Scientist: Which surface of the SiaC family regulatory phosphoprotein domain-containing protein from Bacteroidota does this nanobody cover?

Target: MNSIFLKGTSQYPDITLDKATGRFEFSGNSIPEDAKEFFSPLFEWLDEYIANPNQETVVYFKMSYYNTPSSKMFFHIFKKLELLKQKGNVVRVKWTYTEEDMDMRDAGHDFAENTTVPVELIVIPEED

Starting nanobody: QVKLEESGGGSVQTGGSLRLTCAASGRTSKLWIMGWFRQAPGKEREFVSGINLIPGTTGYADSVKGRFTISRDNAKNTVDLQMNSLKPEDTAIYYCAALKLYNRPEVIEVYDYWGQGTQVTVSS

Modelled complex:
């Protein structure tokens, strides 16, 4: 299956979804004009991946900012990852936040509490 | 179930301009990348330009930067290639291509749909 690669902008995240290398990563900013439209090909990709997944799936969220519509899309991603866990695959999420970003830390805790997928919260120092 | 049809090809003198249009029909709501490739006689098909539907980022081969401009009209499901300052080495069959996923527009292997091509001939 083809990979997803998107170079982000100030309003759209960097995205890598690559089965062959096992790299699954979202980073940057997510404030799309139409979140459902933007994320729909990612959901279709994930559905195909779940039908024939890697034995282990680790998904990184390294977000700087995202809006409420994007948060709903992330929730749907977590629900799809739960399907992998239900099938017996090893799946986990690594959620990154910068030291001063209390909102991002709290968001990570909220996702962790509302999914059966293991979520590891990773604090990183502020760059600059 | 996506059809791509190129138009706007033809013959022009060196320094001239042409505008190519690719019209997409069928199940077009999921075409996230559209691009242009070209193939000169005896050469491999090469990337010319590509554009994402969202966020609208464009890419160009080094050989056409500053001379060619890609644009997309989502309402018409078309992508255009404005070709200015044409040179004899731009002579080729130009193909429209499309992909249903976000990816790198210059990677020819990822494209799902191809047009039949339109000839561009640039005379000296």
């Amino acid at each position: 299956m083809n990979s997803i690669f998107l170079k982000g902008t100030s309003q759209y995240p960097d995205i890598t979804l690559d089965k062959a290398t096992g790299r699954f990563e979202f980073s940057g900013n997510s404030i799309p004009e139409d979140a459902k439209e933007f994320f729909s090909p990612l959901f279709e990709w994930l559905d195909e991946y779940i039908a024939n997944p890697n034995q282990e799936t680790v998904v990184y969220f390294k977000m700087s900012y995202y809006n409420t519509p994007s948060s709903k899309m992330f929730f749907h991603i977590f629900k799809k990852l739960e399907l992998l866990k239900q099938k017996g695959n090893v799946v986990r999420v690594k959620w990154t936040y910068t030291e001063e970003d209390m909102d991002m830390r709290d968001a990570g805790h909220d996702f962790a509490e509302n999914t059966t997928v293991p979520v590891e919260l990773i604090v990183i120092p502020e760059e600059d | 179930q996506v059809k791509l049809e190129e138009s706007g090809g033809g013959s022009v003198q060196t320094g001239g301009s042409l505008r190519l249009t690719c019209a997409a029909s069928g199940r077009t709501s999921k075409l996230w990348i559209m691009g242009w490739f070209r193939q000169a006689p005896g050469k491999e098909r090469e990337f010319v330009s590509g554009i994402n539907l969202i966020p609208g980022t464009t890419g160009y081969a080094d050989s056409v930067k500053g001379r060619f401009t890609i644009s997309r009209d989502n309402a018409k499901n078309t992508v255009d290639l404005q070709m200015n300052s044409l040179k004899p080495e731009d002579t080729a069959i130009y193909y429209c291509a499309a992909l249903k996923l976000y990816n790198r527009p210059e990677v020819i292997e990822v494209y799902d749909y191809w047009g039949q091509g339109t000839q561009v001939t640039v005379s000296s």

Colleague: It covers a strand, I4 to L6, nearby loop residues such as Y12, and a helical face from E37 to W45. The binder's CDR1 meets the helical face, CDR2 sits by Y12, and CDR3 pairs with the strand. Numbering is sequential along each chain, with no antibody scheme. All structures and outcomes here are computed, and none is measured.

Scientist: Each round builds on the best design so far, the parent sequence. Is L101I/Y102L/R104Q, in CDR3, harmful or helpful to the complex?

Colleague: Very harmful, the prediction says. In the parent sequence, L101 touches target I4, R104 rests on F5, and Y102 nestles among I4, L6, F38, P41 and L42. The variant cannot be placed reliably, and no single replacement can be blamed.

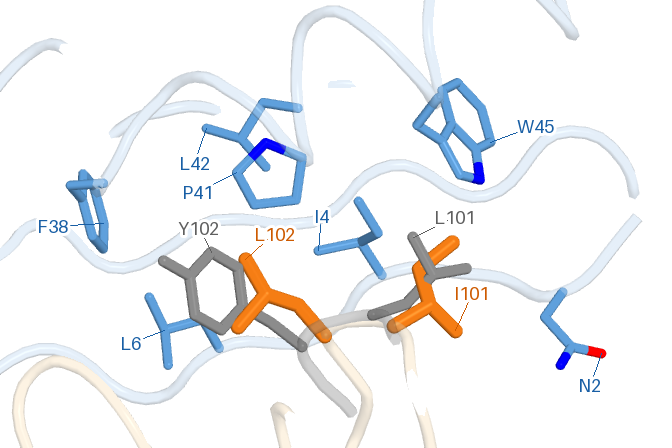
Y102L and L101I near target I4, L6, F38 and P41, with old side chains gray, new ones orange and target residues blue. Throughout, dashed lines are the polar contacts of just the one model drawn; the description keeps to bonds found in a majority of the models.

Scientist: Would R104N disrupt binding?

Colleague: Yes, predicted binding is disrupted. Arginine lies against target F5, whereas asparagine leaves the binding arrangement uncertain. It may be too short to cover that ring.

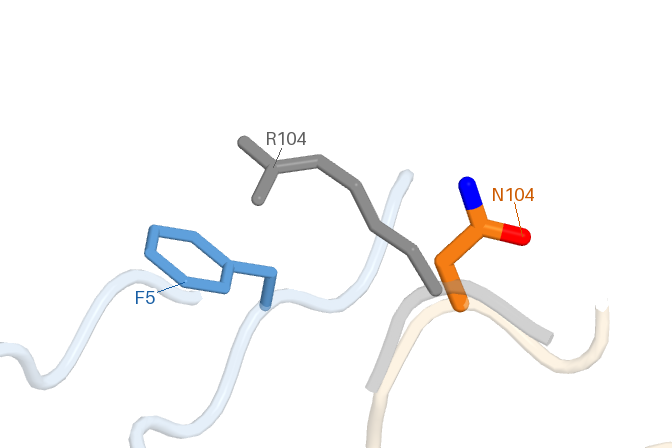
R104N beside target F5.

Scientist: How does Y102F affect the thermodynamic favourability of binding?

Colleague: It is predicted to go down. Phenylalanine lacks the hydroxyl that hydrogen-bonds to the backbone of target F38. That bond probably matters, though the variant's own contacts are unresolved.

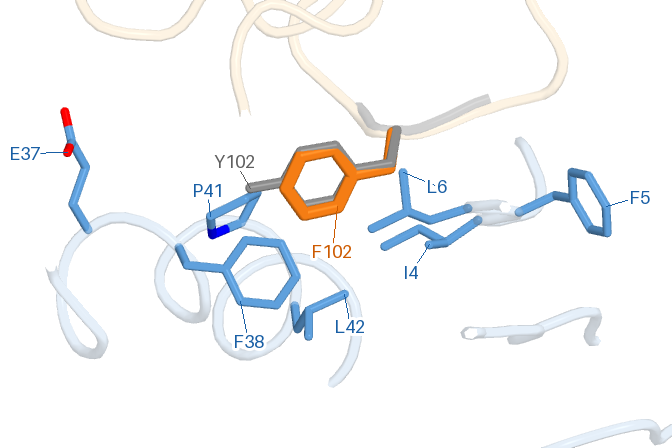
Y102F among target L6, F38, P41 and L42.

Scientist: With W32K/N52V/N103Y, does the binder become less sticky?

Colleague: Yes, much less sticky in the prediction. Beforehand, W32 in CDR1 leans on target E37 and P41, N52 in CDR2 grazes L6, and N103 in CDR3 hydrogen-bonds to the S3 and F5 backbone. No dependable complex emerges afterwards, so the cause stays open.

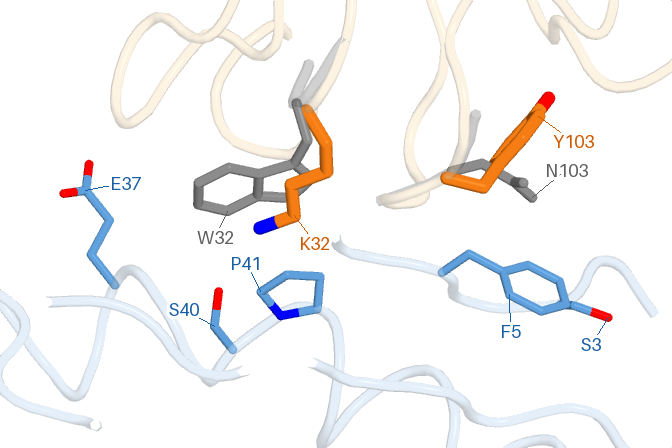
N103Y and W32K laid onto the earlier pose, near target S3, F5, E37 and P41.

Scientist: Does D112Q harm or help the complex?

Colleague: Neither; it is predicted to be roughly neutral. This CDR3 aspartate only brushes target N2, and glutamine makes no lasting contact, suggesting a peripheral position. Some packing shifts elsewhere, but the replacement is not kept.

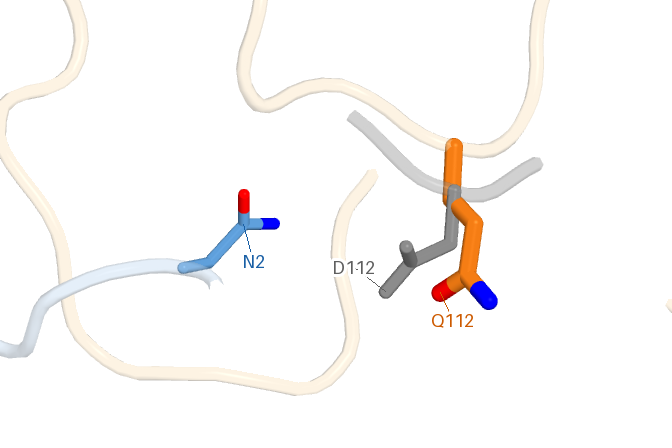
D112Q near target N2.

Scientist: Would P55S disrupt binding?

Colleague: Yes, severely, by prediction. The CDR2 proline sits against target T9 and Y12, while the serine variant has no trustworthy placement. A small polar group may offer too little nonpolar surface there.

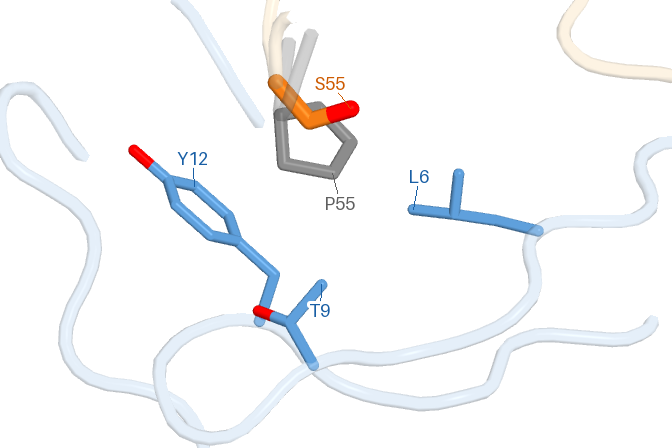
P55S laid onto the earlier pose, near target L6, T9 and Y12.

Scientist: How is the favourability of binding affected by W32R?

Colleague: Predicted favourability goes up greatly, and W32R enters the parent sequence. Arginine keeps tryptophan's contact with target P41 and trades packing against E37 for a hydrogen bond to its backbone. Positive charge may also suit a face bearing E37 and E44.

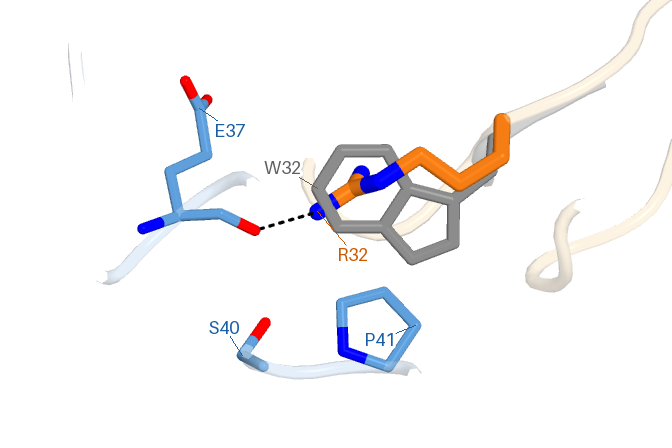
W32R beside target E37, S40 and P41.

Scientist: Does R32D make the binder less sticky?

Colleague: Yes, far less, as modelled, with no clear docking position. Aspartate cannot donate arginine's hydrogen bond to the target E37 backbone, and the acidic surroundings may repel it.

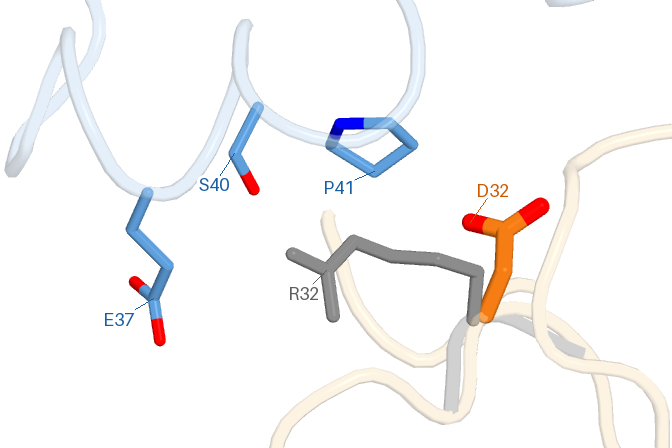
R32D laid onto the earlier pose, near target E37, S40 and P41.

Scientist: Is T57W, in CDR2, harmful or helpful?

Colleague: Harmful, in the prediction. Threonine skims target K7 and T9, and tryptophan only skims L6 and K7, while binder I54 loses contact with target F38. The bulk may displace the loop without adding useful packing.

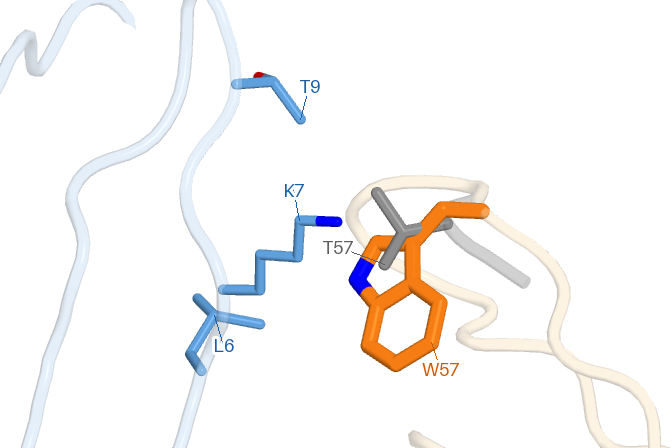
T57W near target L6, K7 and T9.

Scientist: Would I54L/P55D/L101I disrupt binding?

Colleague: Yes, predicted binding suffers badly. In the current parent sequence, I54 meets target Y12, E37 and F38, P55 meets L6, T9 and Y12, and L101 meets I4 and W45. The new contacts are uncertain. A charge beside L6 could be costly, but the effects cannot be separated.

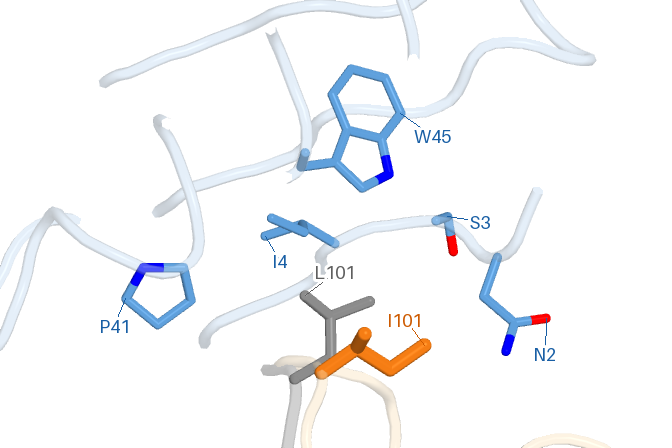
L101I laid onto the earlier pose, near target I4, P41 and W45.

Scientist: What happens to the favourability of binding with N52Y/Y102W/N103H?

Colleague: Computed favourability goes down. Binder position 52 still touches target L6, and W102 keeps tyrosine's packing partners but loses the bond to F38. H103 rests against target S3 and F5 instead of hydrogen-bonding to them. Packing may be a poor substitute for those bonds.

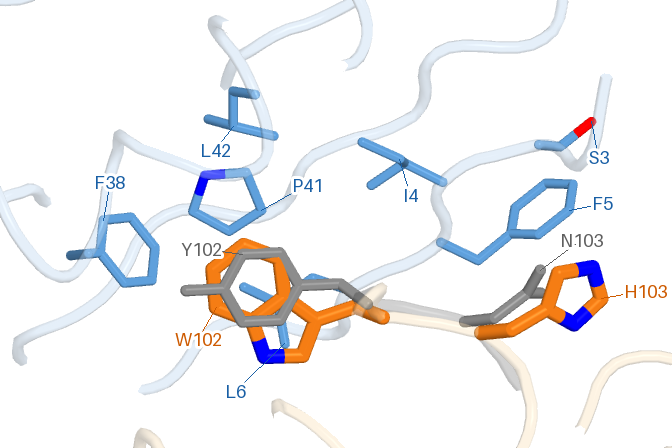
Y102W and N103H near target S3, F5, F38 and L42.

Scientist: With R32Y, does the binder become less sticky?

Colleague: Yes, it is expected to be much less sticky. Tyrosine still reaches target P41 but loses the E37 backbone bond. As with the original tryptophan, a ring seems no match for arginine's flexible, charged donor.

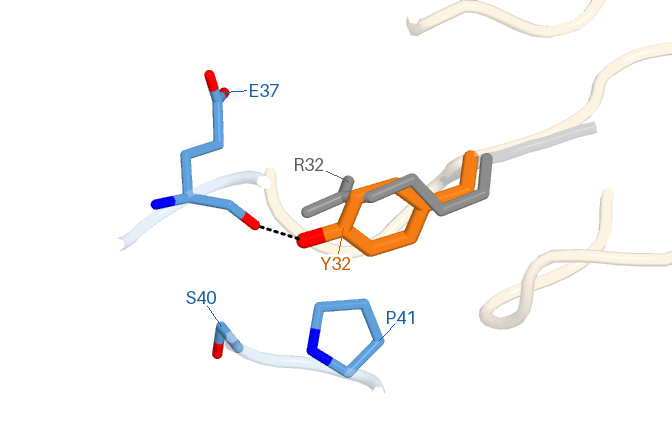
R32Y beside target E37, S40 and P41.

Scientist: Is N52Q/I54A/R104K harmful or helpful?

Colleague: It is predicted to be very harmful. Q52 and K104 preserve contact with target L6 and F5, respectively. However, A54 scarcely reaches Y12 and F38, which isoleucine covers, and binder P55 loses target T9. Thinner CDR2 packing is a plausible cause, though I54A is not isolated.

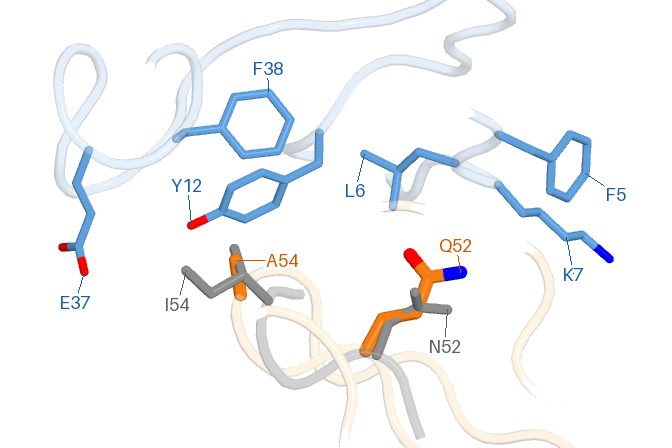
I54A and N52Q near target L6, Y12, E37 and F38.

Scientist: Would N52V/P55V/L101Q disrupt binding?

Colleague: No, it greatly enhances predicted binding, and all three join the parent sequence. Both valines keep contact with target L6, and V55 retains Y12 but not T9. Q101 keeps target I4, gives up W45, and meets P41, hydrogen-bonding to its backbone. Binder R32 gains a bond to target S40, while Y102 loses I4. Compact nonpolar packing plus added hydrogen bonds may explain the gain, but credit belongs to the set.

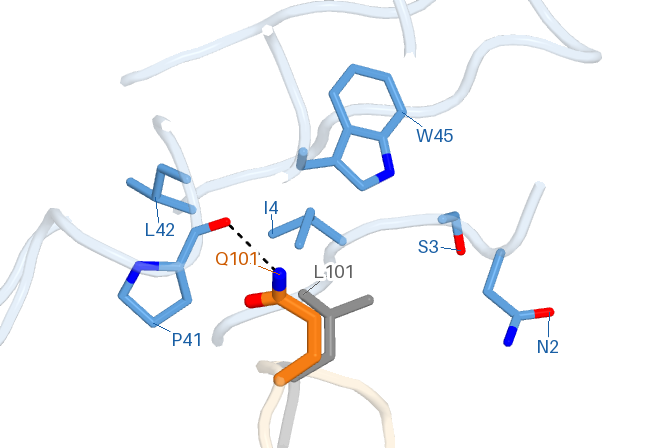
L101Q near target I4, P41 and W45.

Scientist: How does V110N, in CDR3, affect the favourability of binding?

Colleague: It goes down in the prediction. Valine just grazes target N2, whereas asparagine hydrogen-bonds to it, so the contacts do not explain the decline.

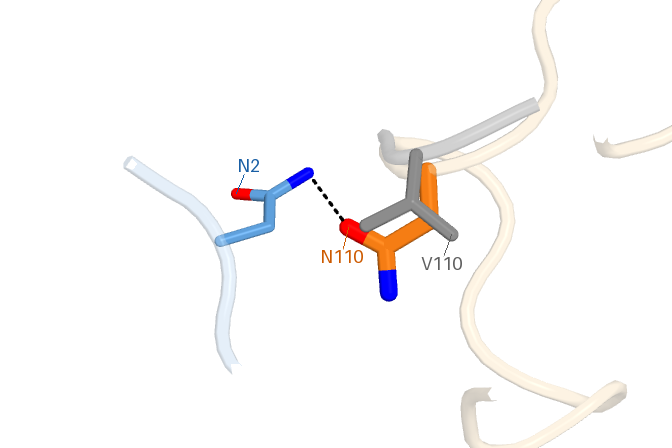
V110N beside target N2.

Scientist: Does R104W leave the binder less sticky?

Colleague: Yes, less sticky as modelled. Tryptophan keeps arginine's contact with target F5 and adds L6 and K7. Why that broader contact fares worse is unclear.

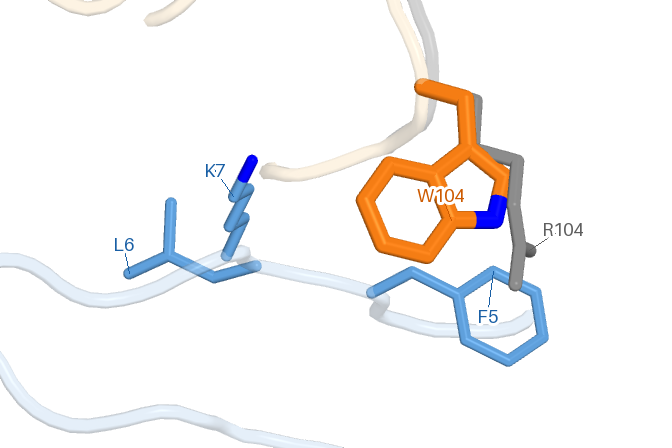
R104W near target F5, L6 and K7.

Scientist: Which design comes out best overall?

Colleague: The one carrying W32R/N52V/P55V/L101Q, predicted to be far better than the start, with a confidently modelled interface.

Its sequence: QVKLEESGGGSVQTGGSLRLTCAASGRTSKLRIMGWFRQAPGKEREFVSGIVLIVGTTGYADSVKGRFTISRDNAKNTVDLQMNSLKPEDTAIYYCAALKQYNRPEVIEVYDYWGQGTQVTVSS

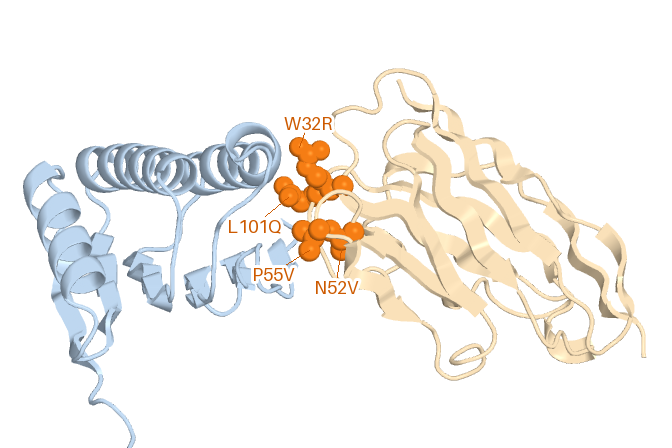
The whole final complex, target pale blue and binder pale orange, with side chains that differ from the start as orange spheres.

Scientist: What does this target want from a binder?

Colleague: The predictions favor hydrogen bonds to its backbone around a nonpolar patch. Along the helical face, that means binder R32 bonding to target E37 and S40, Q101 to P41, and Y102 to F38, with the tyrosine ring among L6, F38, P41 and L42. Binder K30, never varied, adds a salt bridge to target E44.

Along the strand, they favor binder N103 bonding to target S3 and F5, and arginine at 104 lying on F5. In CDR2, branched nonpolar V52, I54 and V55 together cover target L6, Y12 and F38. Support for V52, V55 and Q101 is joint, and N52V also appears in a much poorer combination. Positions 54 and 103 likewise change only alongside others.

The predictions disfavor acidic or aromatic residues at binder position 32, serine at 55, other rings at 102, asparagine at 104 or 110, and tryptophan at 57 or 104. An added contact alone does not ensure better predicted binding.